Student: The target is the MI domain of the pre-mRNA-splicing factor CWC22 from Debaryomyces hansenii: NYQKTVYLTVMSSMSSDEAVHKLIKLNFKKSNEEKYKNNEILVDMIIKCCSQEKTYSKYYGVIGEKLCSMNKSWHTIFIDTFKKYYSTIHQFETNSLRNIGKFFGHLFASDKLAIERSWNVIR

The starting binder is a nanobody: EVQLVESGGGLVQPGRSLTLSCAASGSTLKDYEVGWYRQAPGKQRELVAAILGDVTDYADSVKGRFTISRDNAKNSIYLQMNSLRPEDTALYYCAREGENPDDADYWGQGTQVTVSS

Folding the sequences together gives this model.
């Protein structure tokens, strides 16, 4: 029940740094293939948690910023996740879309998510 | 080409300490997940310690005794092994994750650590 573990980690952490530390450690002992798949699910769960809040919390943006900048693998996951959410934007209610938009807005504003790679999806 | 060279292994008595070093060339260790692995005769290779950014983790059997560290200026990682036990006897490898998610990791050839009376 990996998704539940990610949810509990995000909801129980006292800071974005604590959350990132715990989240990174979840898959250190896994194979590369399993690690990548699990980290894709992990990013989806973070965004889901963020989208379900009444209002956007910077807590999520900072988690995303730190994970996105960890290595190339994490950056690739965030690029692919952005593409997925953008292609399904019509499926979200207004509040969720606002929170998701602020989440990715944080990542773009911090320059941790490469704009030129992300813009290829839009064009 | 990325090359990883381990050093610092040897024969030591139980309870003693040893520091392993892994020097990388051809590419940086910074911004990649890097770790120490070990394989005892007849056993599967297991992760001993890993580092990515400032985040570290350890196998349960070595927690509190082993410490992984990285020196970006020397493009090296280290494994400080304290309170060594006979069961720590193994060939120790350092490894860095591949460039892309589908790429294989880079591995060193290993350095032998033997802990015996």
């Amino acid at each position: 029940n990996y998704q539940k573990t990610v949810y509990l980690t995000v909801m129980s952490s006292m800071s974005s740094d604590e959350a990132v530390h715990k989240l990174i450690k979840l898959n250190f002992k896994k194979s590369n293939e399993e690690k990548y798949k699990n980290n894709e699910i992990l990013v989806d769960m973070i965004i889901k948690c963020c989208s379900q809040e009444k209002t956007y919390s910077k807590y999520y943006g900072v988690i995303g910023e730190k994970l996105c900048s960890m290595n190339k693998s994490w950056h690739t996951i965030f690029i692919d996740t952005f593409k997925k959410y953008y292609s399904t934007i019509h499926q979200f209610e207004t509040n969720s879309l606002r929170n998701i938009g602020k989440f990715f807005g944080h990542l773009f504003a911090s320059d941790k998510l490469a704009i030129e790679r992300s813009w290829n999806v839009i064009r | 080409e990325v090359q990883l060279v381990e050093s610092g292994g040897g024969l030591v008595q139980p309870g003693r300490s040893l520091t392993l070093s892994c020097a990388a060339s051809g590419s940086t260790l910074k911004d990649y997940e890097v770790g120490w692995y070990r394989q005892a005769p007849g056993k599967q290779r297991e992760l001993v310690a890993a580092i990515l950014g400032d985040v570290t983790d350890y196998a349960d059997s070595v927690k509190g005794r082993f410490t992984i560290s990285r020196d970006n200026a020397k493009n090296s990682i280290y494994l400080q092994m304290n309170s060594l036990r006979p069961e720590d006897t193994a060939l120790y490898y350092c490894a860095r994750e591949g460039e892309n998610p589908d790429d294989a990791d880079y591995w060193g050839q290993g350095t032998q650590v033997t802990v015996s009376s």

How does it sit, numbering each chain sequentially?

Tutor: All structures and binding outcomes here are computed, not measured. The binder's CDR2 residues Ala50, Leu52, Val55 and Asp57 gather around target Phe28. Glu33 in CDR1 also touches that ring and forms a salt bridge with target Lys35, while CDR3 reaches target Asn32, Tyr36, Asn71 and Lys72. We compare each mutant with the parent sequence, the best design so far.

Student: Binder Ala50 touches target Phe28, while Asn100 and Asp105 hydrogen-bond to target Lys72 and Asn32. Would Ala50Tyr/Asn100Trp/Asp105Asn tighten or loosen the grip?

Tutor: Neither, by prediction, so the parent sequence stays. Trp100 lies against target Lys72 and residues 121 to 123, and Tyr50 reaches target Ile24. Binder Glu33 and Leu52 leave target Phe28, however, perhaps cancelling the gains.

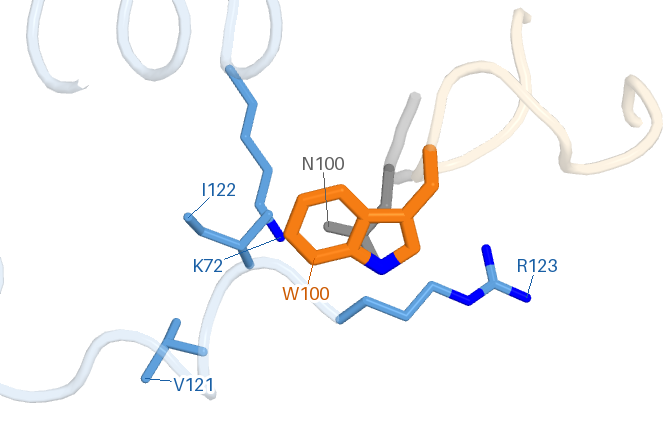
Asn100Trp, with the old side chain gray, the new orange, and target Lys72, Val121, Ile122 and Arg123 blue. Dashes in these pictures mark polar contacts in a single prediction; the text goes by what most predictions agree on, which may be fewer bonds.

Student: Tyr58's backbone bonds to target Lys29, Glu97 bonds to target Asn71, and Asp103 grazes target Asn32. Estimate whether Tyr58Gln/Glu97Gln/Asp103Ser improves, impairs or maintains binding.

Tutor: It improves predicted binding and becomes the parent sequence. Gln97 hydrogen-bonds to target Asn32, while binder Gln58 and Ser103 make little contact. The new bond may help, though no mutation is isolated.

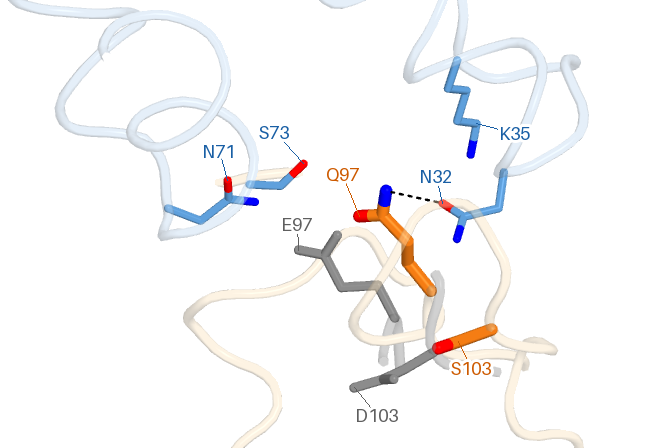
Glu97Gln/Asp103Ser with target Asn32, Lys35, Asn71 and Ser73.

Student: Asp31's backbone bonds to target Asn71, binder Glu33 pairs with target Lys35, and Ser103 skims target Asn32. True or false: Asp31Gly/Glu33Ile/Ser103Asp would outperform the parent sequence.

Tutor: False, it is predicted to underperform badly. Gly31 keeps the backbone bond and Asp103 gains one to target Asn32. Ile33 still touches target Phe28 and Lys35 but cannot form the salt bridge, a plausible cost.

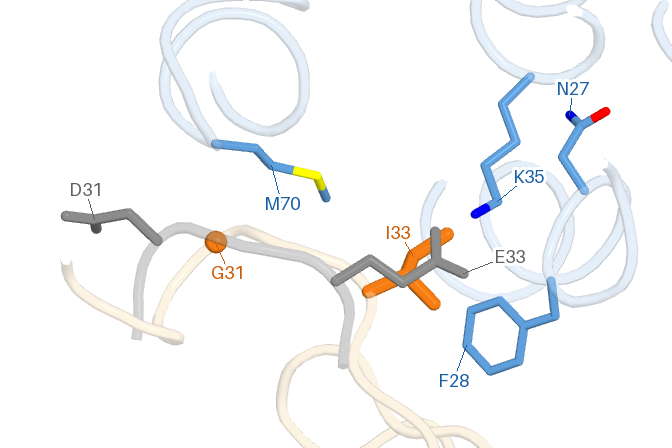
Asp31Gly/Glu33Ile with target Asn27, Phe28, Lys35 and Met70.

Student: I need a binder at least as good as the parent sequence. Pro101 rests on target Tyr36, and Asp105 now only brushes target Asn32. Does Pro101Ile/Asp105His clear that bar?

Tutor: No, its predicted binding falls far short. Ile101 touches target Glu33 and Tyr36, but Gln97 loses its bond to target Asn32. Proline's rigid ring may be holding CDR3 in shape.

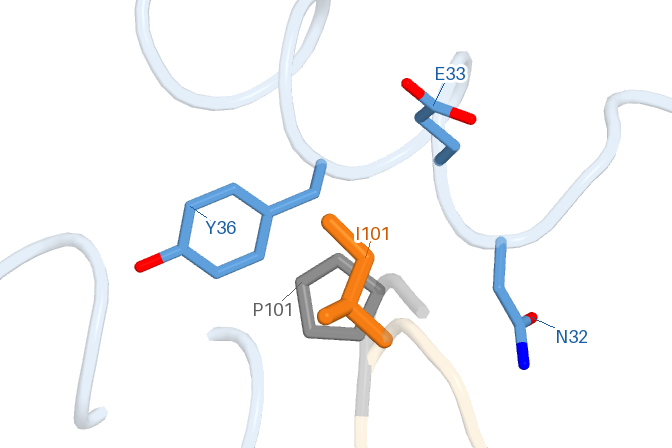
Pro101Ile with target Asn32, Glu33 and Tyr36.

Student: Asn100's backbone now bonds to target Asn32, which binder Ser103 hardly reaches. Would Asn100Tyr/Ser103Glu tighten or loosen the grip?

Tutor: Tighten it slightly, in the model, and both mutations carry forward. The backbones of binder Gly98, Tyr100 and Glu103 all bond to target Asn32, suggesting a better-seated loop.

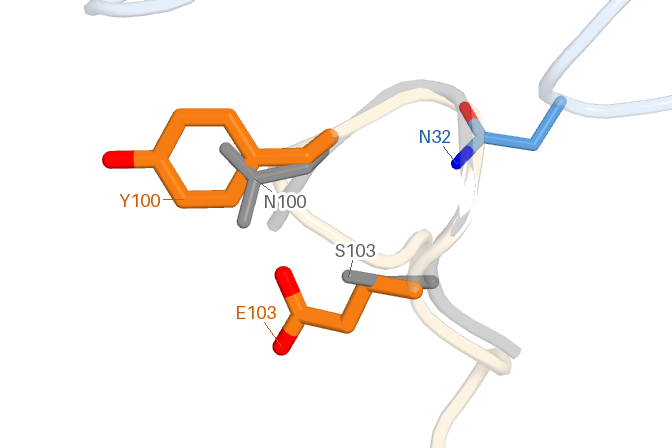
Asn100Tyr/Ser103Glu with target Asn32.

Student: Binder Val34 has no stable contact, Gln97 lies against target Asn32, and Glu99 against target Lys72. What is your estimate for Val34Leu/Gln97Asp/Glu99Asp?

Tutor: It impairs predicted binding. Both aspartates keep those contacts, and Asp97 adds a salt bridge to target Lys35. But framework Leu47 leaves target Phe28 and Lys29, and Leu52 leaves target Ile24, so lost packing may outweigh the new charge pair.

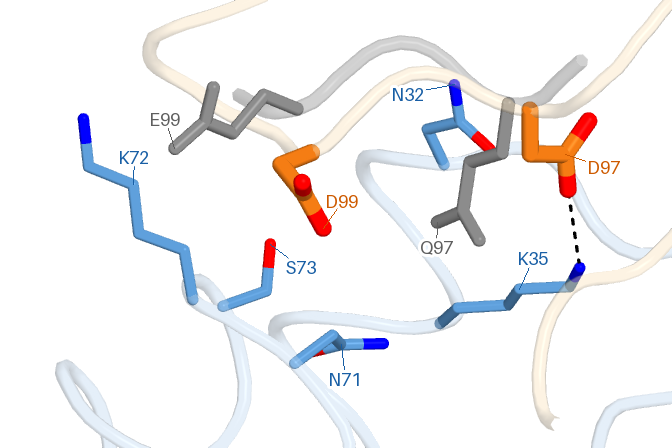
Gln97Asp/Glu99Asp with target Asn32, Lys35 and Lys72.

Student: Gly98's backbone bonds to target Asn32, and Glu99 touches target Lys72. True or false: Gly98Ala/Glu99Asp would outperform the parent sequence.

Tutor: Probably false; the prediction leans toward weaker binding. Asp99 hydrogen-bonds to target Asn71 and Ser73, but binder Ala98 loses the backbone bond and Pro101 leaves target Tyr36. The loop may need glycine's freedom at 98.

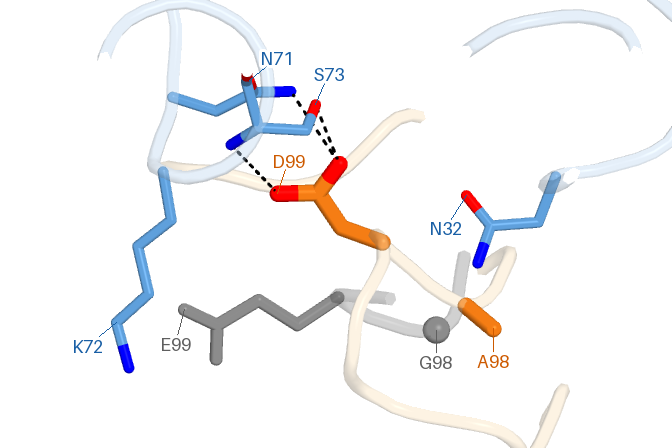
Gly98Ala/Glu99Asp with target Asn32, Asn71, Lys72 and Ser73.

Student: Leu52 contacts target Ile24, Phe28 and Met70; Gln97 meets target Asn32; Pro101 meets target Glu33 and Tyr36. Does Leu52Gln/Gln97His/Pro101Tyr at least match the parent sequence?

Tutor: No, it is expected to fall far short. Gln52 bonds to target Asn71 and Trp74 but abandons target Ile24 and Phe28. His97 scarcely reaches target Asn32, and Tyr101 loses target Tyr36. A polar amide probably suits the hydrophobic patch poorly, though any of the three could contribute.

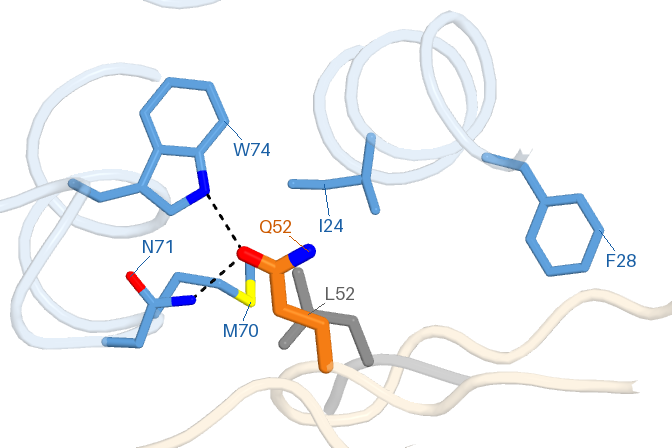
Leu52Gln with target Ile24, Phe28, Met70, Asn71 and Trp74.

Student: Binder Glu33 touches target Phe28 and pairs with target Lys35, and Tyr100's backbone bonds to target Asn32. Would Glu33Met/Tyr100Gly tighten or loosen the grip?

Tutor: Loosen it, by prediction. Met33 preserves the packing and Gly100 the backbone bond, so the missing charge or a floppier loop may be responsible.

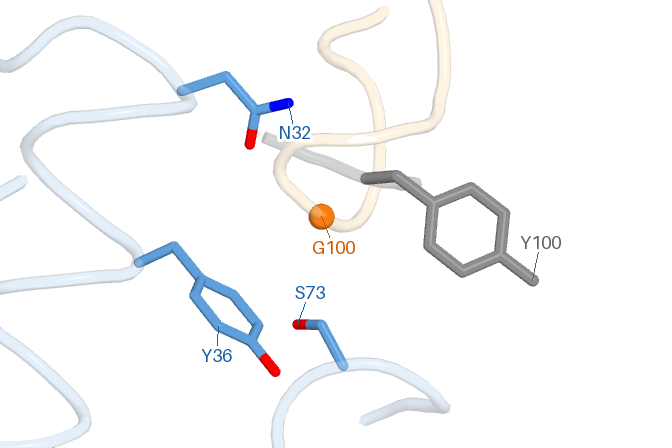
Tyr100Gly with target Asn32, Tyr36 and Ser73.

Student: Glu99 leans on target Lys72. Estimate whether Glu99Gly alone improves, impairs or maintains binding.

Tutor: It improves computed binding and joins the parent sequence. Gly99's backbone bonds to target Ser73, and neighbouring Tyr100 now hydrogen-bonds to target Thr76 and the backbone of target Lys72. Removing one side chain seems to let the next settle against the helix.

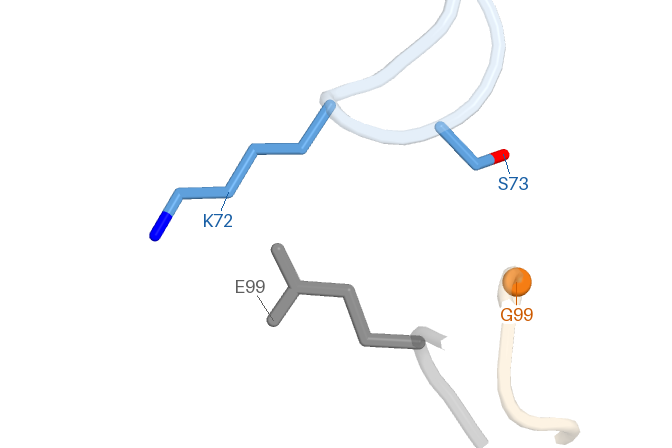
Glu99Gly with target Lys72 and Ser73.

Student: Asp31 now just grazes target Asn71, and binder Ala104 has no lasting contact. True or false: Asp31Gly/Ala104Lys would outperform the parent sequence.

Tutor: False, the two are predicted to tie, so neither mutation is kept. Gly31's backbone bonds to target Asn71, and binder Lys104 finds no partner. Both side chains appear peripheral.

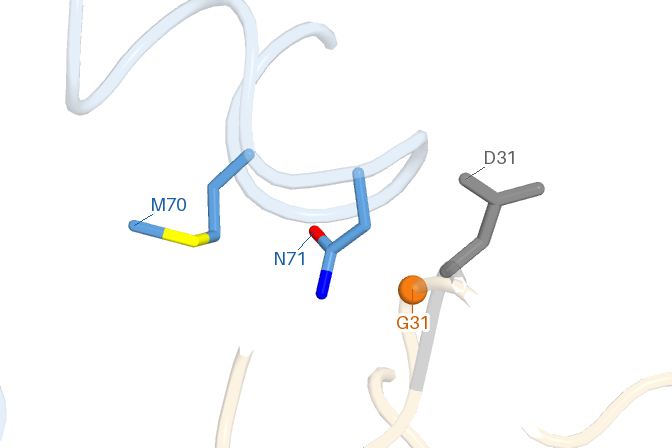
Asp31Gly with target Met70 and Asn71.

Student: Binder Glu33 holds target Phe28 and Lys35, while Thr56 skims target Lys25 and Phe28. Is Glu33Trp/Thr56Glu at least as good as the parent sequence?

Tutor: No, it falls far short in the prediction. Its placement is too uncertain to assign contacts. Tryptophan removes the charge and adds bulk, either of which might disrupt the site.

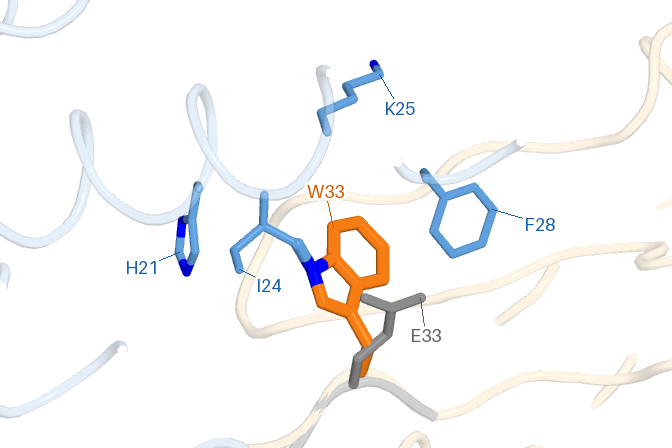
Glu33Trp, with the old binder laid onto the new pose, near target His21, Ile24, Lys25 and Phe28.

Student: Val55 nestles among target His21, Ile24, Lys25 and Phe28, with binder Thr56 at the fringe. Would Val55Tyr/Thr56Pro tighten or loosen the grip?

Tutor: Loosen it, as modelled. Tyr55 reaches target Asp17, Val20 and Met70 but gives up target Lys25 and Phe28, while Pro56's backbone bonds to target His21. The ring may be too large for valine's niche, or proline may distort CDR2.

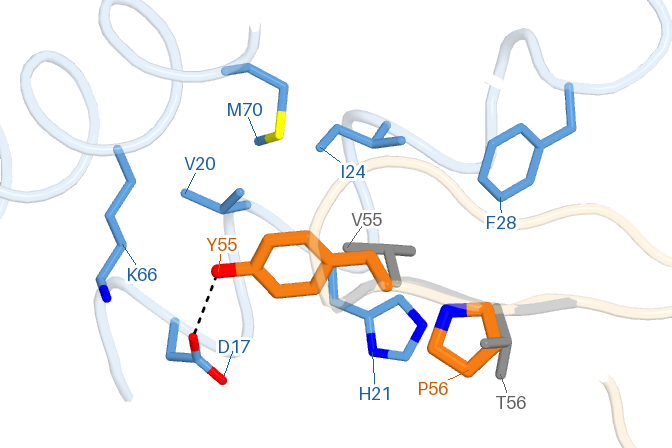
Val55Tyr/Thr56Pro with target Asp17, Val20, His21, Ile24, Phe28 and Met70.

Student: What is your estimate for Glu33Ile alone, replacing the binder's partner for target Phe28 and Lys35?

Tutor: It greatly impairs predicted binding, and no reliable pose emerges. This isolates the glutamate's importance, most plausibly through its salt bridge, which a hydrophobic side chain cannot supply.

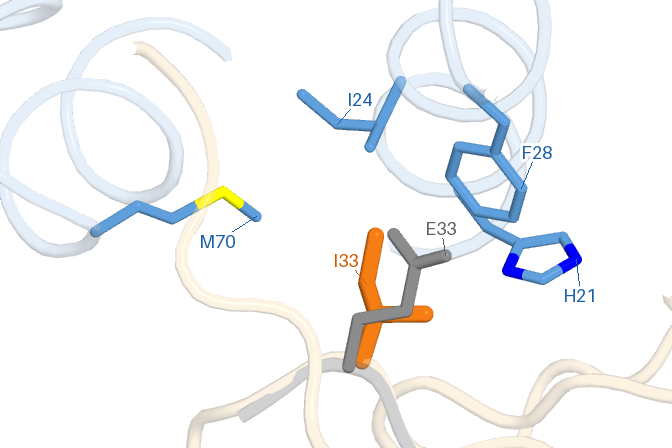
Glu33Ile, with the old binder laid onto the new pose, near target His21, Ile24, Phe28 and Met70.

Student: Binder Glu33 pairs with target Lys35, Asp54 brushes target His21, and Asp105 bonds to target Asn32. True or false: Glu33Tyr/Asp54Leu/Asp105Gln would outperform the parent sequence.

Tutor: False, it is expected to underperform severely. There is no trustworthy pose to interpret, but losing the glutamate could be enough.

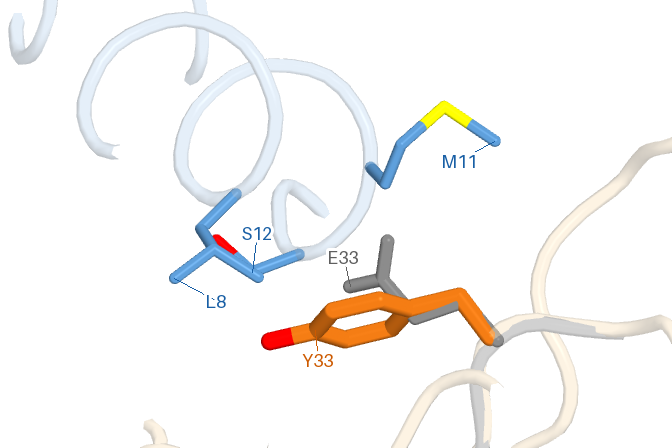
Glu33Tyr, with the old binder laid onto the new pose, near target Leu8, Met11 and Ser12.

Student: Asp57 touches target Lys25 and Phe28; Tyr100 engages target Tyr36, Lys72, Ser73 and Thr76; Pro101 meets target Glu33 and Tyr36. Does Asp57Val/Tyr100Ser/Pro101Gln clear the bar set by the parent sequence?

Tutor: No, predicted binding is far weaker. Val57 keeps only target Phe28, Gln101 only target Tyr36, and binder Ser100 makes just glancing contacts. Serine seems too short to replace tyrosine, and losing proline may compound that.

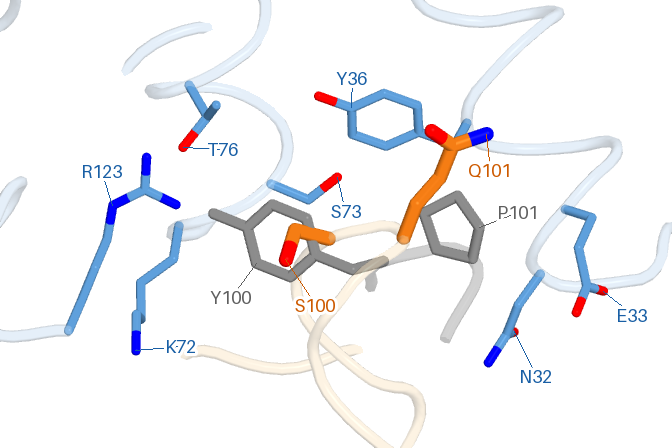
Tyr100Ser/Pro101Gln with target Glu33, Tyr36, Lys72, Ser73 and Thr76.

Student: Gly53 grazes target Met70, Gly99's backbone bonds to target Ser73, and Tyr100 bonds to target Lys72 and Thr76. Would Gly53Ser/Gly99Asn/Tyr100Leu tighten or loosen the grip?

Tutor: Loosen it, by prediction. Ser53 meets target Met70 as binder Leu52 leaves it, and Asn99 adds a bond to target Asn71. Leu100 still touches target Tyr36 and Ser73 but lacks tyrosine's hydrogen bonds, which may explain part of the loss.

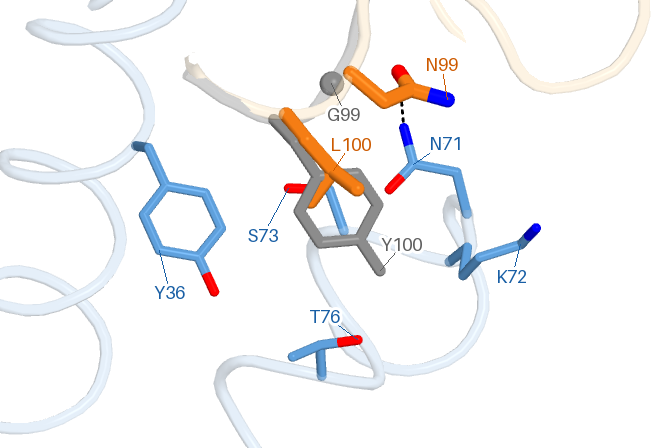
Gly99Asn/Tyr100Leu with target Tyr36, Asn71, Lys72, Ser73 and Thr76.

Student: Which design ranks best overall?

Tutor: The one carrying Tyr58Gln/Glu97Gln/Glu99Gly/Asn100Tyr/Asp103Glu, predicted to bind far better than the start, with a confidently modelled interface: EVQLVESGGGLVQPGRSLTLSCAASGSTLKDYEVGWYRQAPGKQRELVAAILGDVTDQADSVKGRFTISRDNAKNSIYLQMNSLRPEDTALYYCARQGGYPDEADYWGQGTQVTVSS

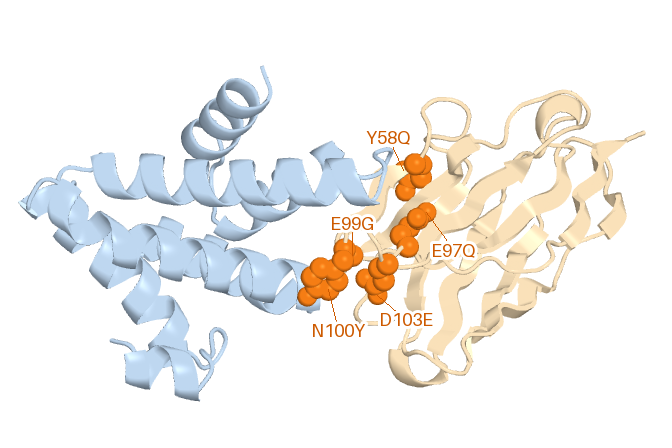
The final complex, with the target pale blue, the binder pale orange, and side chains that differ from the start as orange spheres.

Student: So what does this target want from a binder?

Tutor: The predictions favor glutamate at binder position 33, paired with target Lys35, and compact hydrophobic side chains around target Phe28, supplied by binder Leu47, Ala50, Leu52 and Val55. In CDR3 they favor glutamine at 97, glycines at 98 and 99, a tyrosine at 100 that reaches target Thr76, and proline at 101 against target Tyr36, with binder Glu103's backbone and Asp105 bonding to target Asn32.

They disfavor hydrophobic or aromatic replacements at binder position 33 most clearly. With less certainty, since these mutations come in groups, they also disfavor a polar residue at 52, a large ring at 55, a small or aliphatic residue at 100, and replacing Pro101. Extra hydrogen bonds elsewhere are not expected to make up for disturbing these contacts.